# Minibinder variants against a Chitinophagaceae nitrogen fixation protein

The target is a nitrogen fixation protein from Chitinophagaceae.

Target sequence: MEAPRSLCPSAPLYQGSRLLGIANEAGEVDILAQPLELNEGFVAAAQVGSPVGQRFRFVNKCVKSACQQWDGASQSCSVIKTVLDKIESTFWKEELVACGIRSSCRWYGQEGANACKVCPLVKYQY

Starting binder: DFEDYFKNFKGYERFEYYDYDDDGDYYALFYFYFKFSDNYFVLVIYEKDGKPFAGLYLIDEEEFLQ

Modelled complex:
Amino acid sequence: MEAPRSLCPSAPLYQGSRLLGIANEAGEVDILAQPLELNEGFVAAAQVGSPVGQRFRFVNKCVKSACQQWDGASQSCSVIKTVLDKIESTFWKEELVACGIRSSCRWYGQEGANACKVCPLVKYQY
Amino acid sequence: DFEDYFKNFKGYERFEYYDYDDDGDYYALFYFYFKFSDNYFVLVIYEKDGKPFAGLYLIDEEEFLQ
């Protein structure tokens, strides 16, 4: 069992990343109930076309202070705080999606269920 | 069920399912064919050694359309 707050639900694609979600026709992310390990050629194939973050969402370890989005004063990830502040609650999902990383998720550990209601709406380009 | 989940994938065209690959090393294979920015891909969801995996492959238009 992975430690609480140990996983970033919007990580870049690199060694150890797992597939967490898939962009849908509405431009939102459908979160998988369980993340999938990636095959050896995934990174190379994903380089073709538009930025991979427009198609997929990945999970990998939360690197805390090594992340540019880390807020040292509060010792927390600023991304999810910013998203919750900027997206009006009328756009939040009404129900929590099934998510296989919730108990270890940095965003959930910080902001609780509200993080999950906005997670599909977070857009990341890399 | 994976087919219902992945049918909303941006650029989705069709899927295929096989109980096993030709060599029998991988099983429960779902092939999801999609087009993104004028490129053609297949996303393969399969099981190996009790673990689920996602493979992504660039394909040509002939394979995409069959």
């Amino acid at each position: 069992m992975e430690a609480p707050r140990s996983l970033c639900p919007s990580a870049p694609l690199y060694q150890g990343s797992r597939l967490l979600g898939i962009a849908n026709e509405a431009g939102e992310v459908d979160i998988l109930a369980q993340p999938l390990e990636l095959n050896e050629g995934f990174v190379a194939a994903a380089q073709v076309g538009s930025p991979v973050g427009q198609r997929f969402r990945f999970v990998n370890k939360c690197v805390k202070s090594a992340c540019q989005q880390w807020d040292g004063a509060s010792q927390s990830c600023s991304v999810i705080k910013t998203v919750l502040d900027k997206i009006e609650s009328t756009f939040w999902k009404e129900e929590l999606v099934a998510c296989g990383i919730r108990s270890s998720c940095r965003w959930y550990g910080q902001e609780g269920a509200n993080a999950c209601k906005v997670c599909p709406l977070v857009k990341y380009q890399y | 069920d994976f087919e219902d989940y992945f049918k909303n994938f941006k650029g989705y065209e069709r899927f295929e399912y096989y109980d096993y690959d030709d060599d029998g090393d991988y099983y429960a294979l779902f092939y999801f064919y999609f087009k993104f920015s004028d490129n053609y891909f297949v996303l393969v969801i399969y099981e190996k050694d009790g673990k689920p995996f996602a493979g992504l492959y660039l394909i040509d238009e002939e394979e995409f359309l069959q």

All structures and outcomes here are computed predictions, with no affinity measurements behind them.

Variant 1. G55N is predicted to be deleterious relative to the starting design, which remains the incumbent. In binder strand 4, G55 only grazes target N39 and F42. With asparagine, the model cannot place the binder reliably, so the cause is unclear.

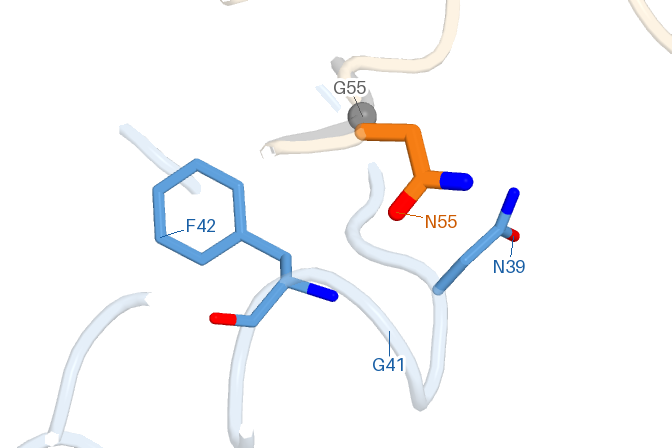
G55N beside target N39, G41 and F42, with the old side chain gray, the new one orange and target residues blue. Dashes in these pictures mark polar contacts in a single prediction; the text counts only contacts that most of the models share.

Variant 2. With Y46I/Y57W, predicted affinity decreases sharply. Binder Y46 (strand 3) brushes target N39, and Y57 (strand 4) hydrogen-bonds to it. No dependable pose results; losing the tyrosine hydroxyls near this polar residue may contribute.

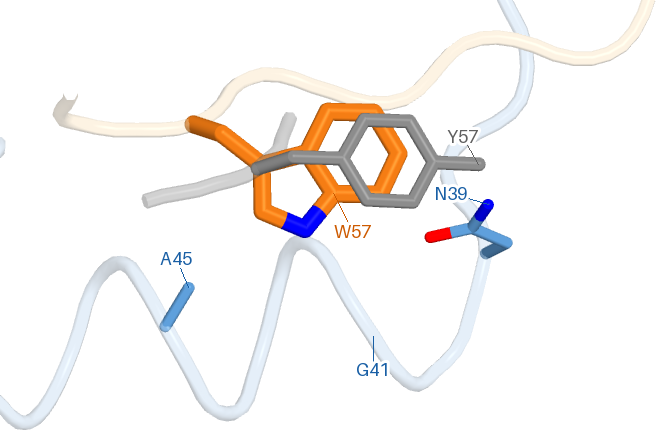
Y57W near target N39, G41 and A45.

Variant 3. F41W/L56I is much less likely to bind, by the model. Binder F41 (strand 3) rests on target V48, while L56 (strand 4) nestles among target F42, A45, A46 and F56. Both replacements are hydrophobic, yet the pose becomes uncertain, suggesting that shape matters at one site or both.

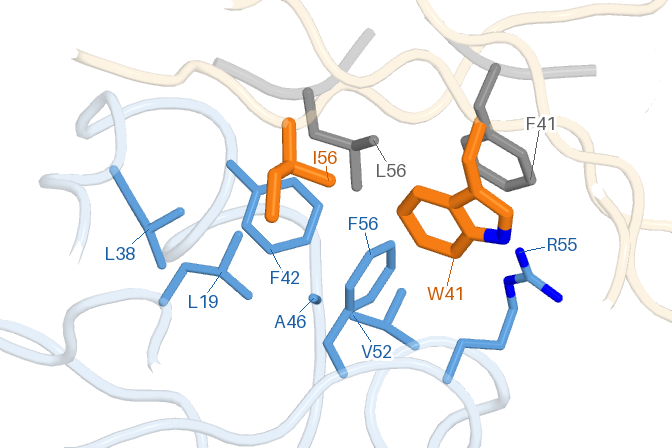
F41W and L56I among target F42, A46, R55 and F56.

Variant 4. G55Q is predicted to be harmful. Glutamine packs against target N39 and G41, where glycine made little contact. Target N39 gains a hydrogen bond from binder Y46 but loses those from Y57 and the L56 backbone, possibly a poor exchange.

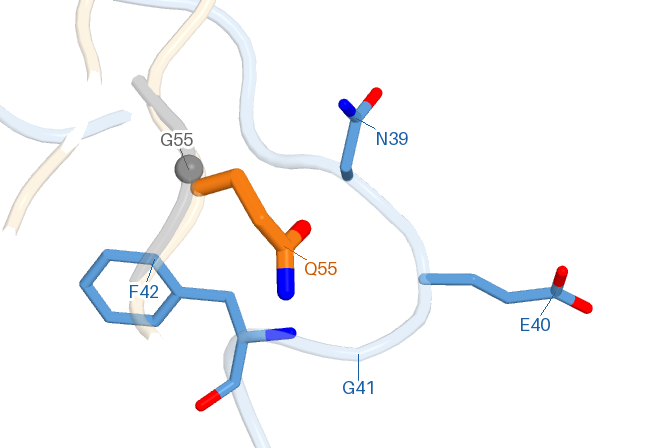
G55Q with target N39, E40, G41 and F42.

Variant 5. For K51R/A54F, the prediction is strongly deleterious. In binder strand 4, K51 hardly reaches target E37, whereas A54 touches target L36 and pairs its backbone with E37 and N39. No convincing complex forms in the model, perhaps because a phenyl ring crowds that pairing.

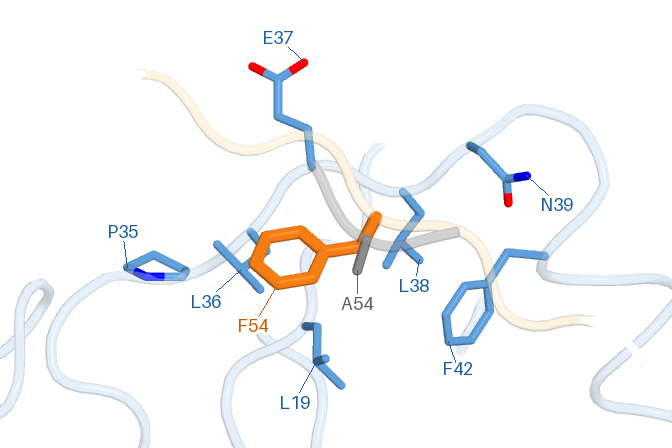
A54F laid onto the incumbent's pose, near target L36, E37 and N39.

Variant 6. Y5I increases predicted affinity and becomes the incumbent. Tyrosine in binder helix 1 leans on target L32; isoleucine keeps that contact and adds target I22. A compact, branched side chain seems to suit this aliphatic patch better than a phenol.

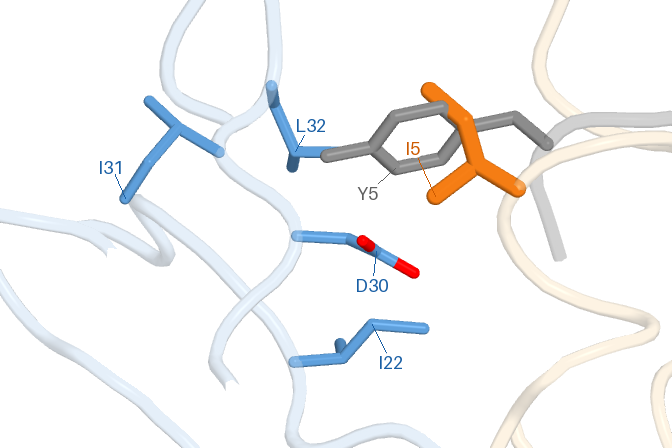
Y5I beside target I22 and L32.

Variant 7. A54K is predicted to be very harmful. A long, charged side chain replaces the methyl against target L36, and the binder finds no reliable position. This single change supports the idea that the backbone pairing here needs a small, uncharged residue.

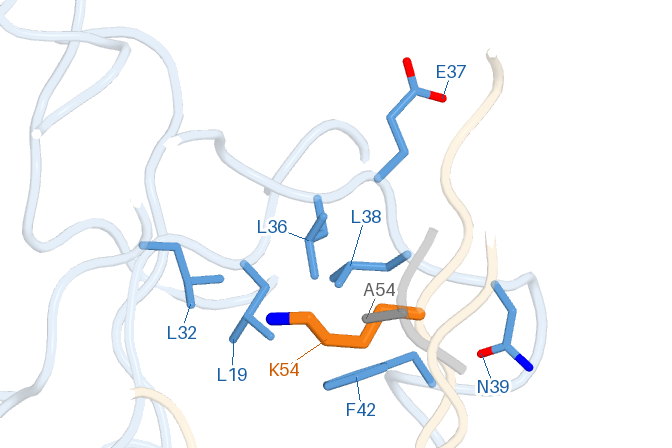
A54K superimposed on the incumbent's pose, with target L36, E37 and N39.

Variant 8. F9Y/L56N makes binding far less likely, by the model. Binder loop residue F9 contacts target I22, R55 and F56, and L56 occupies the hydrophobic site around target F42. The new pose is unresolved. Both changes add polar groups that may be costly to bury.

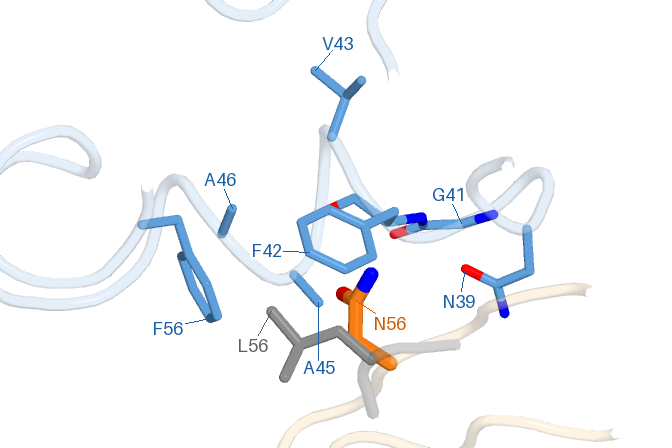
L56N overlaid on the incumbent's pose, among target F42, A45, A46 and F56.

Variant 9. F34Y/G55N is predicted to be beneficial, and both changes join Y5I in the incumbent. In binder strand 2, F34 only skims target F56, whereas Y34 packs against target I22. Binder N55 settles on target N39, which loses its hydrogen bond from Y57. Binder N8 gains a hydrogen bond to the target A98 backbone, and F9 and F36 reach target L32 and I22, respectively. G55N alone was unfavorable in the starting design, so context appears to matter, but F34Y is not tested alone.

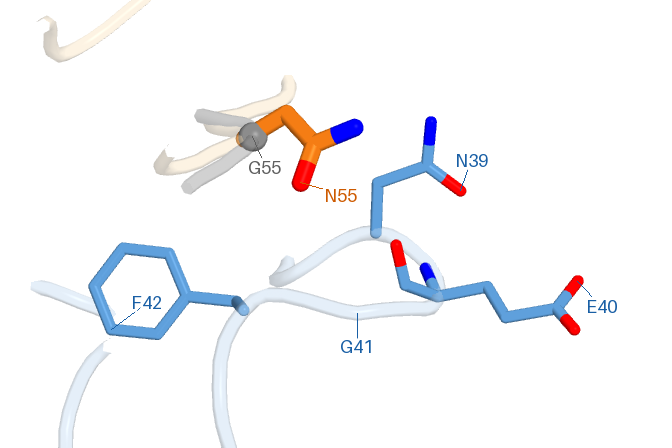
G55N next to target N39, E40, G41 and F42.

Variant 10. Predicted affinity decreases with F9H/K51N. Binder F9 now covers target I22, D30 and L32; histidine keeps only I22 of these, adding target R55 and a hydrogen bond to the A23 backbone. Binder N51 grazes target E37, where K51 had no stable partner. The pose shifts and binder I5 loses its backbone pairing with target A33, which may outweigh the gains.

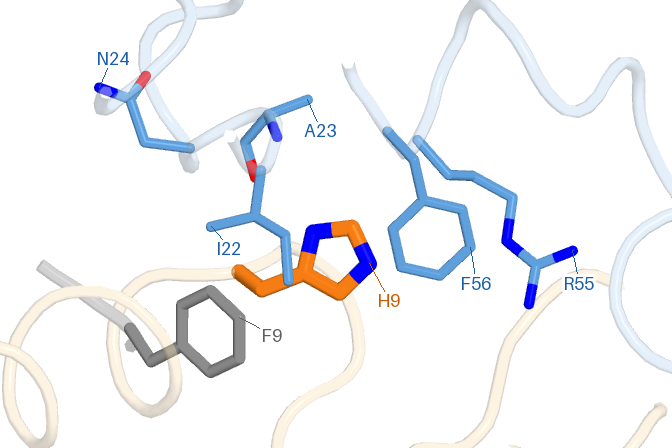
F9H near target I22, A23 and R55, with the old binder laid onto the new pose.

Variant 11. N8L/F36E is predicted to be highly deleterious. Binder loop residue N8 hydrogen-bonds to the target backbone at I31 and A98, and F36 (strand 2) lies against target I22 and R55. Leucine cannot make those bonds and glutamate lacks the ring, so either could explain why no clear pose emerges.

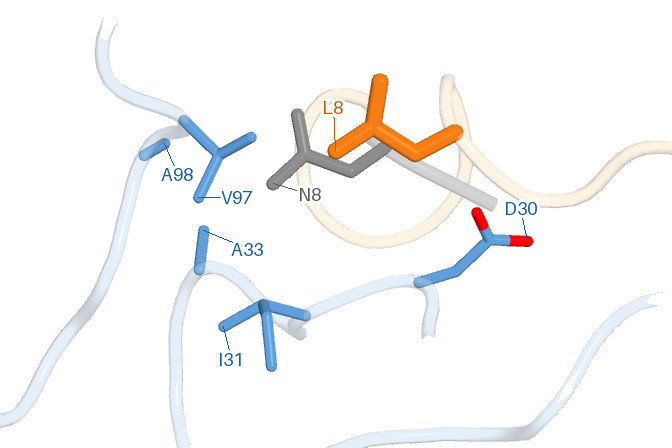
N8L with target I31, V97 and A98.

Variant 12. P52F/L56I greatly decreases predicted affinity. Binder P52 (strand 4) sits on target L36 and L56 in the target F42 site, but the variant cannot be placed with confidence. Isoleucine's β-branch may fit poorly, although L56I again comes with another change.

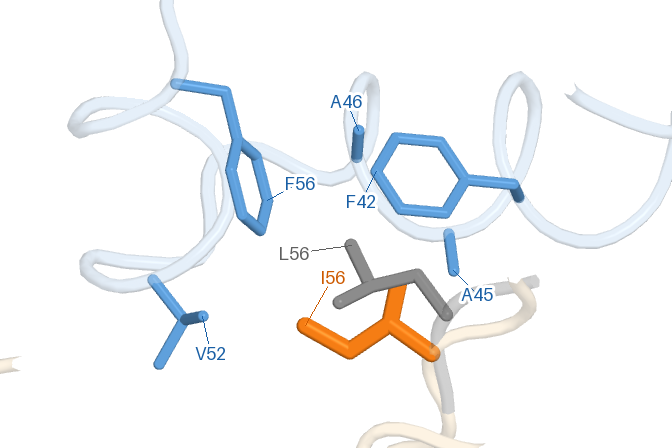
L56I among target F42, A45, A46 and F56.

Variant 13. By the model, F9Q/I45E is far less likely to bind. Binder F9 covers the target I22 and L32 patch, and I45 (strand 3) meets target L36. No trustworthy pose remains, plausibly because polar side chains replace hydrophobic packing at both sites.

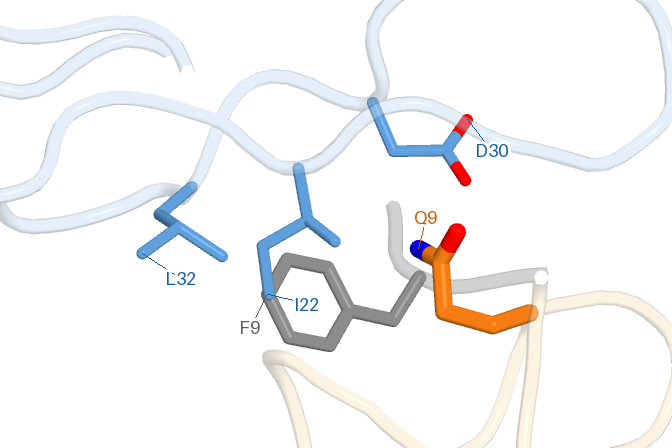
F9Q facing target I22, D30 and L32.

Variant 14. P52M is predicted to be severely harmful. Methionine retains proline's contact with target L36 and adds a backbone hydrogen bond to target E37. Elsewhere, binder F36 leaves target I22 and A54 leaves target F42, while binder E13 parts from the like-charged target E25. These mixed shifts do not readily explain so large a penalty.

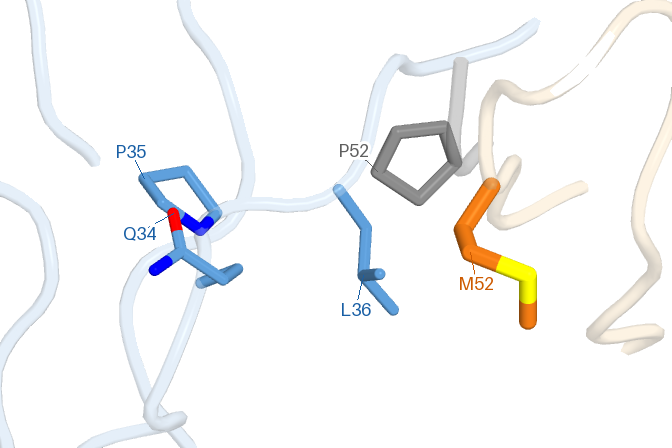
P52M alongside target Q34, P35 and L36.

Variant 15. N8R/F36Y brings a steep decrease in predicted affinity. Arginine touches target V97 but lacks asparagine's hydrogen bonds to the target backbone. Binder Y36 has no lasting contact, where F36 met target I22 and R55, and binder Y34 also leaves I22. Two anchors appear to loosen together.

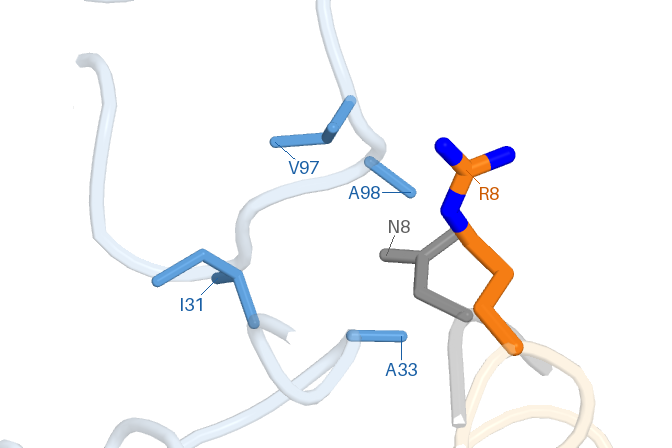
N8R near target I31, V97 and A98.

Variant 16. Y34I/F53I is predicted to be deleterious. Binder I34 still meets target I22, and I53 (strand 4) keeps target E37 while adding N39. The cost may lie elsewhere: the backbones of binder K10 and G11 lose their hydrogen bonds to target D30.

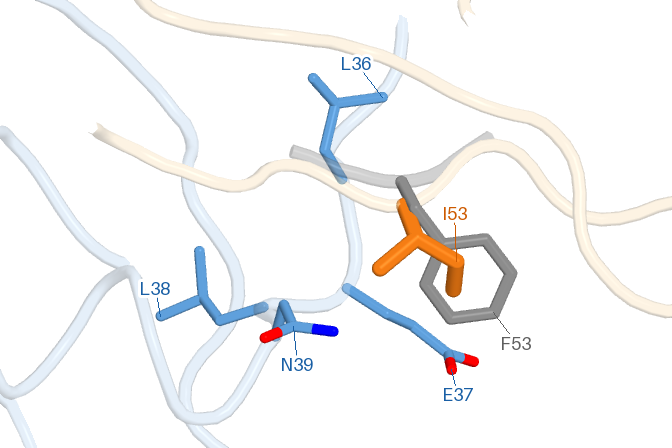
F53I beside target L36, E37, L38 and N39.

Variant 17. F41H/I45F is predicted to be helpful, and both changes enter the incumbent. Binder F41 touched target V48; histidine instead packs against target I22, R55 and F56 and hydrogen-bonds to R55. Binder F45 spans target L32 and L36, where isoleucine reached only L36. A polar ring beside arginine and a broader surface over the leucines could each contribute.

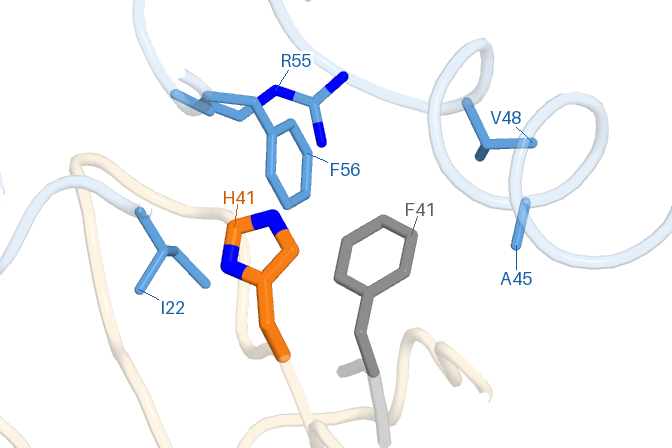
F41H among target I22, V48, R55 and F56.

Variant 18. With N39E/H41F, binding is much less likely, by the model. In binder strand 3, E39 keeps asparagine's hydrogen bonds to target S50 and adds a salt bridge to target R55. Binder F41 retains only target F56, giving up I22 and R55. The salt bridge may not repay the lost histidine contacts, though the two effects are not separated.

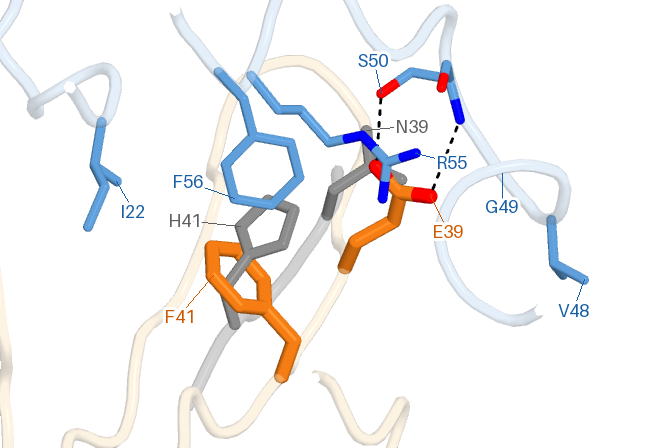
N39E and H41F with target I22, S50, R55 and F56.

The best design overall is variant 17, carrying Y5I/F34Y/F41H/I45F/G55N. By the model, it is far more likely to bind than the starting design, and its interface is predicted with confidence.

Final binder: DFEDIFKNFKGYERFEYYDYDDDGDYYALFYFYYKFSDNYHVLVFYEKDGKPFANLYLIDEEEFLQ

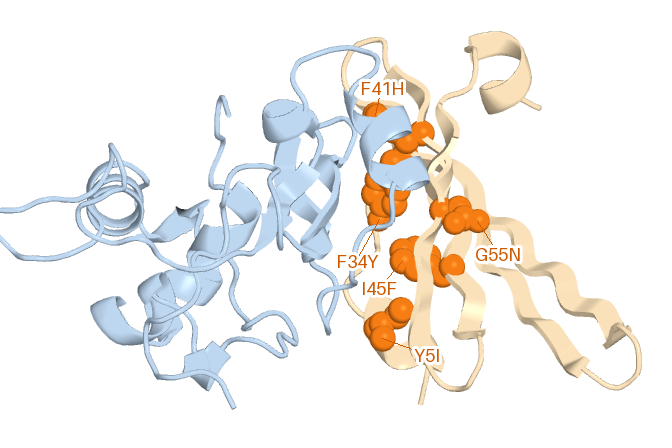
The whole final complex, with the target pale blue, the binder pale orange and side chains that differ from the start as orange spheres.

The predictions favor a binder that covers the target's hydrophobic I22, L32 and L36, here using I5, F9, Y34, L43, F45 and P52. Isoleucine in place of tyrosine at binder position 5 is the only gain traced to a single change. Binder L56 fills a second hydrophobic site at target F42, A45, A46 and F56, with L58 on nearby target V48, and the binder's F36 ring lies over target A23, G27 and Q54.

Around this packing, the model favors polar groups with specific partners. Binder N8 hydrogen-bonds to the target backbone at I31 and A98, binder N39 to target S50, and H41 to target R55. Target D30 takes hydrogen bonds from binder Y34 and the K10 and G11 backbones, and binder K35 forms a salt bridge with target E25.

The predictions argue against a large or charged residue at binder position 54, methionine at 52 and glutamine at 55. With less certainty, since the changes come in pairs, they also disfavor more polar replacements for binder F9 and the substitutions tried at N8, F36 and L56. An added hydrogen bond or salt bridge does not ensure higher predicted affinity when existing packing is lost.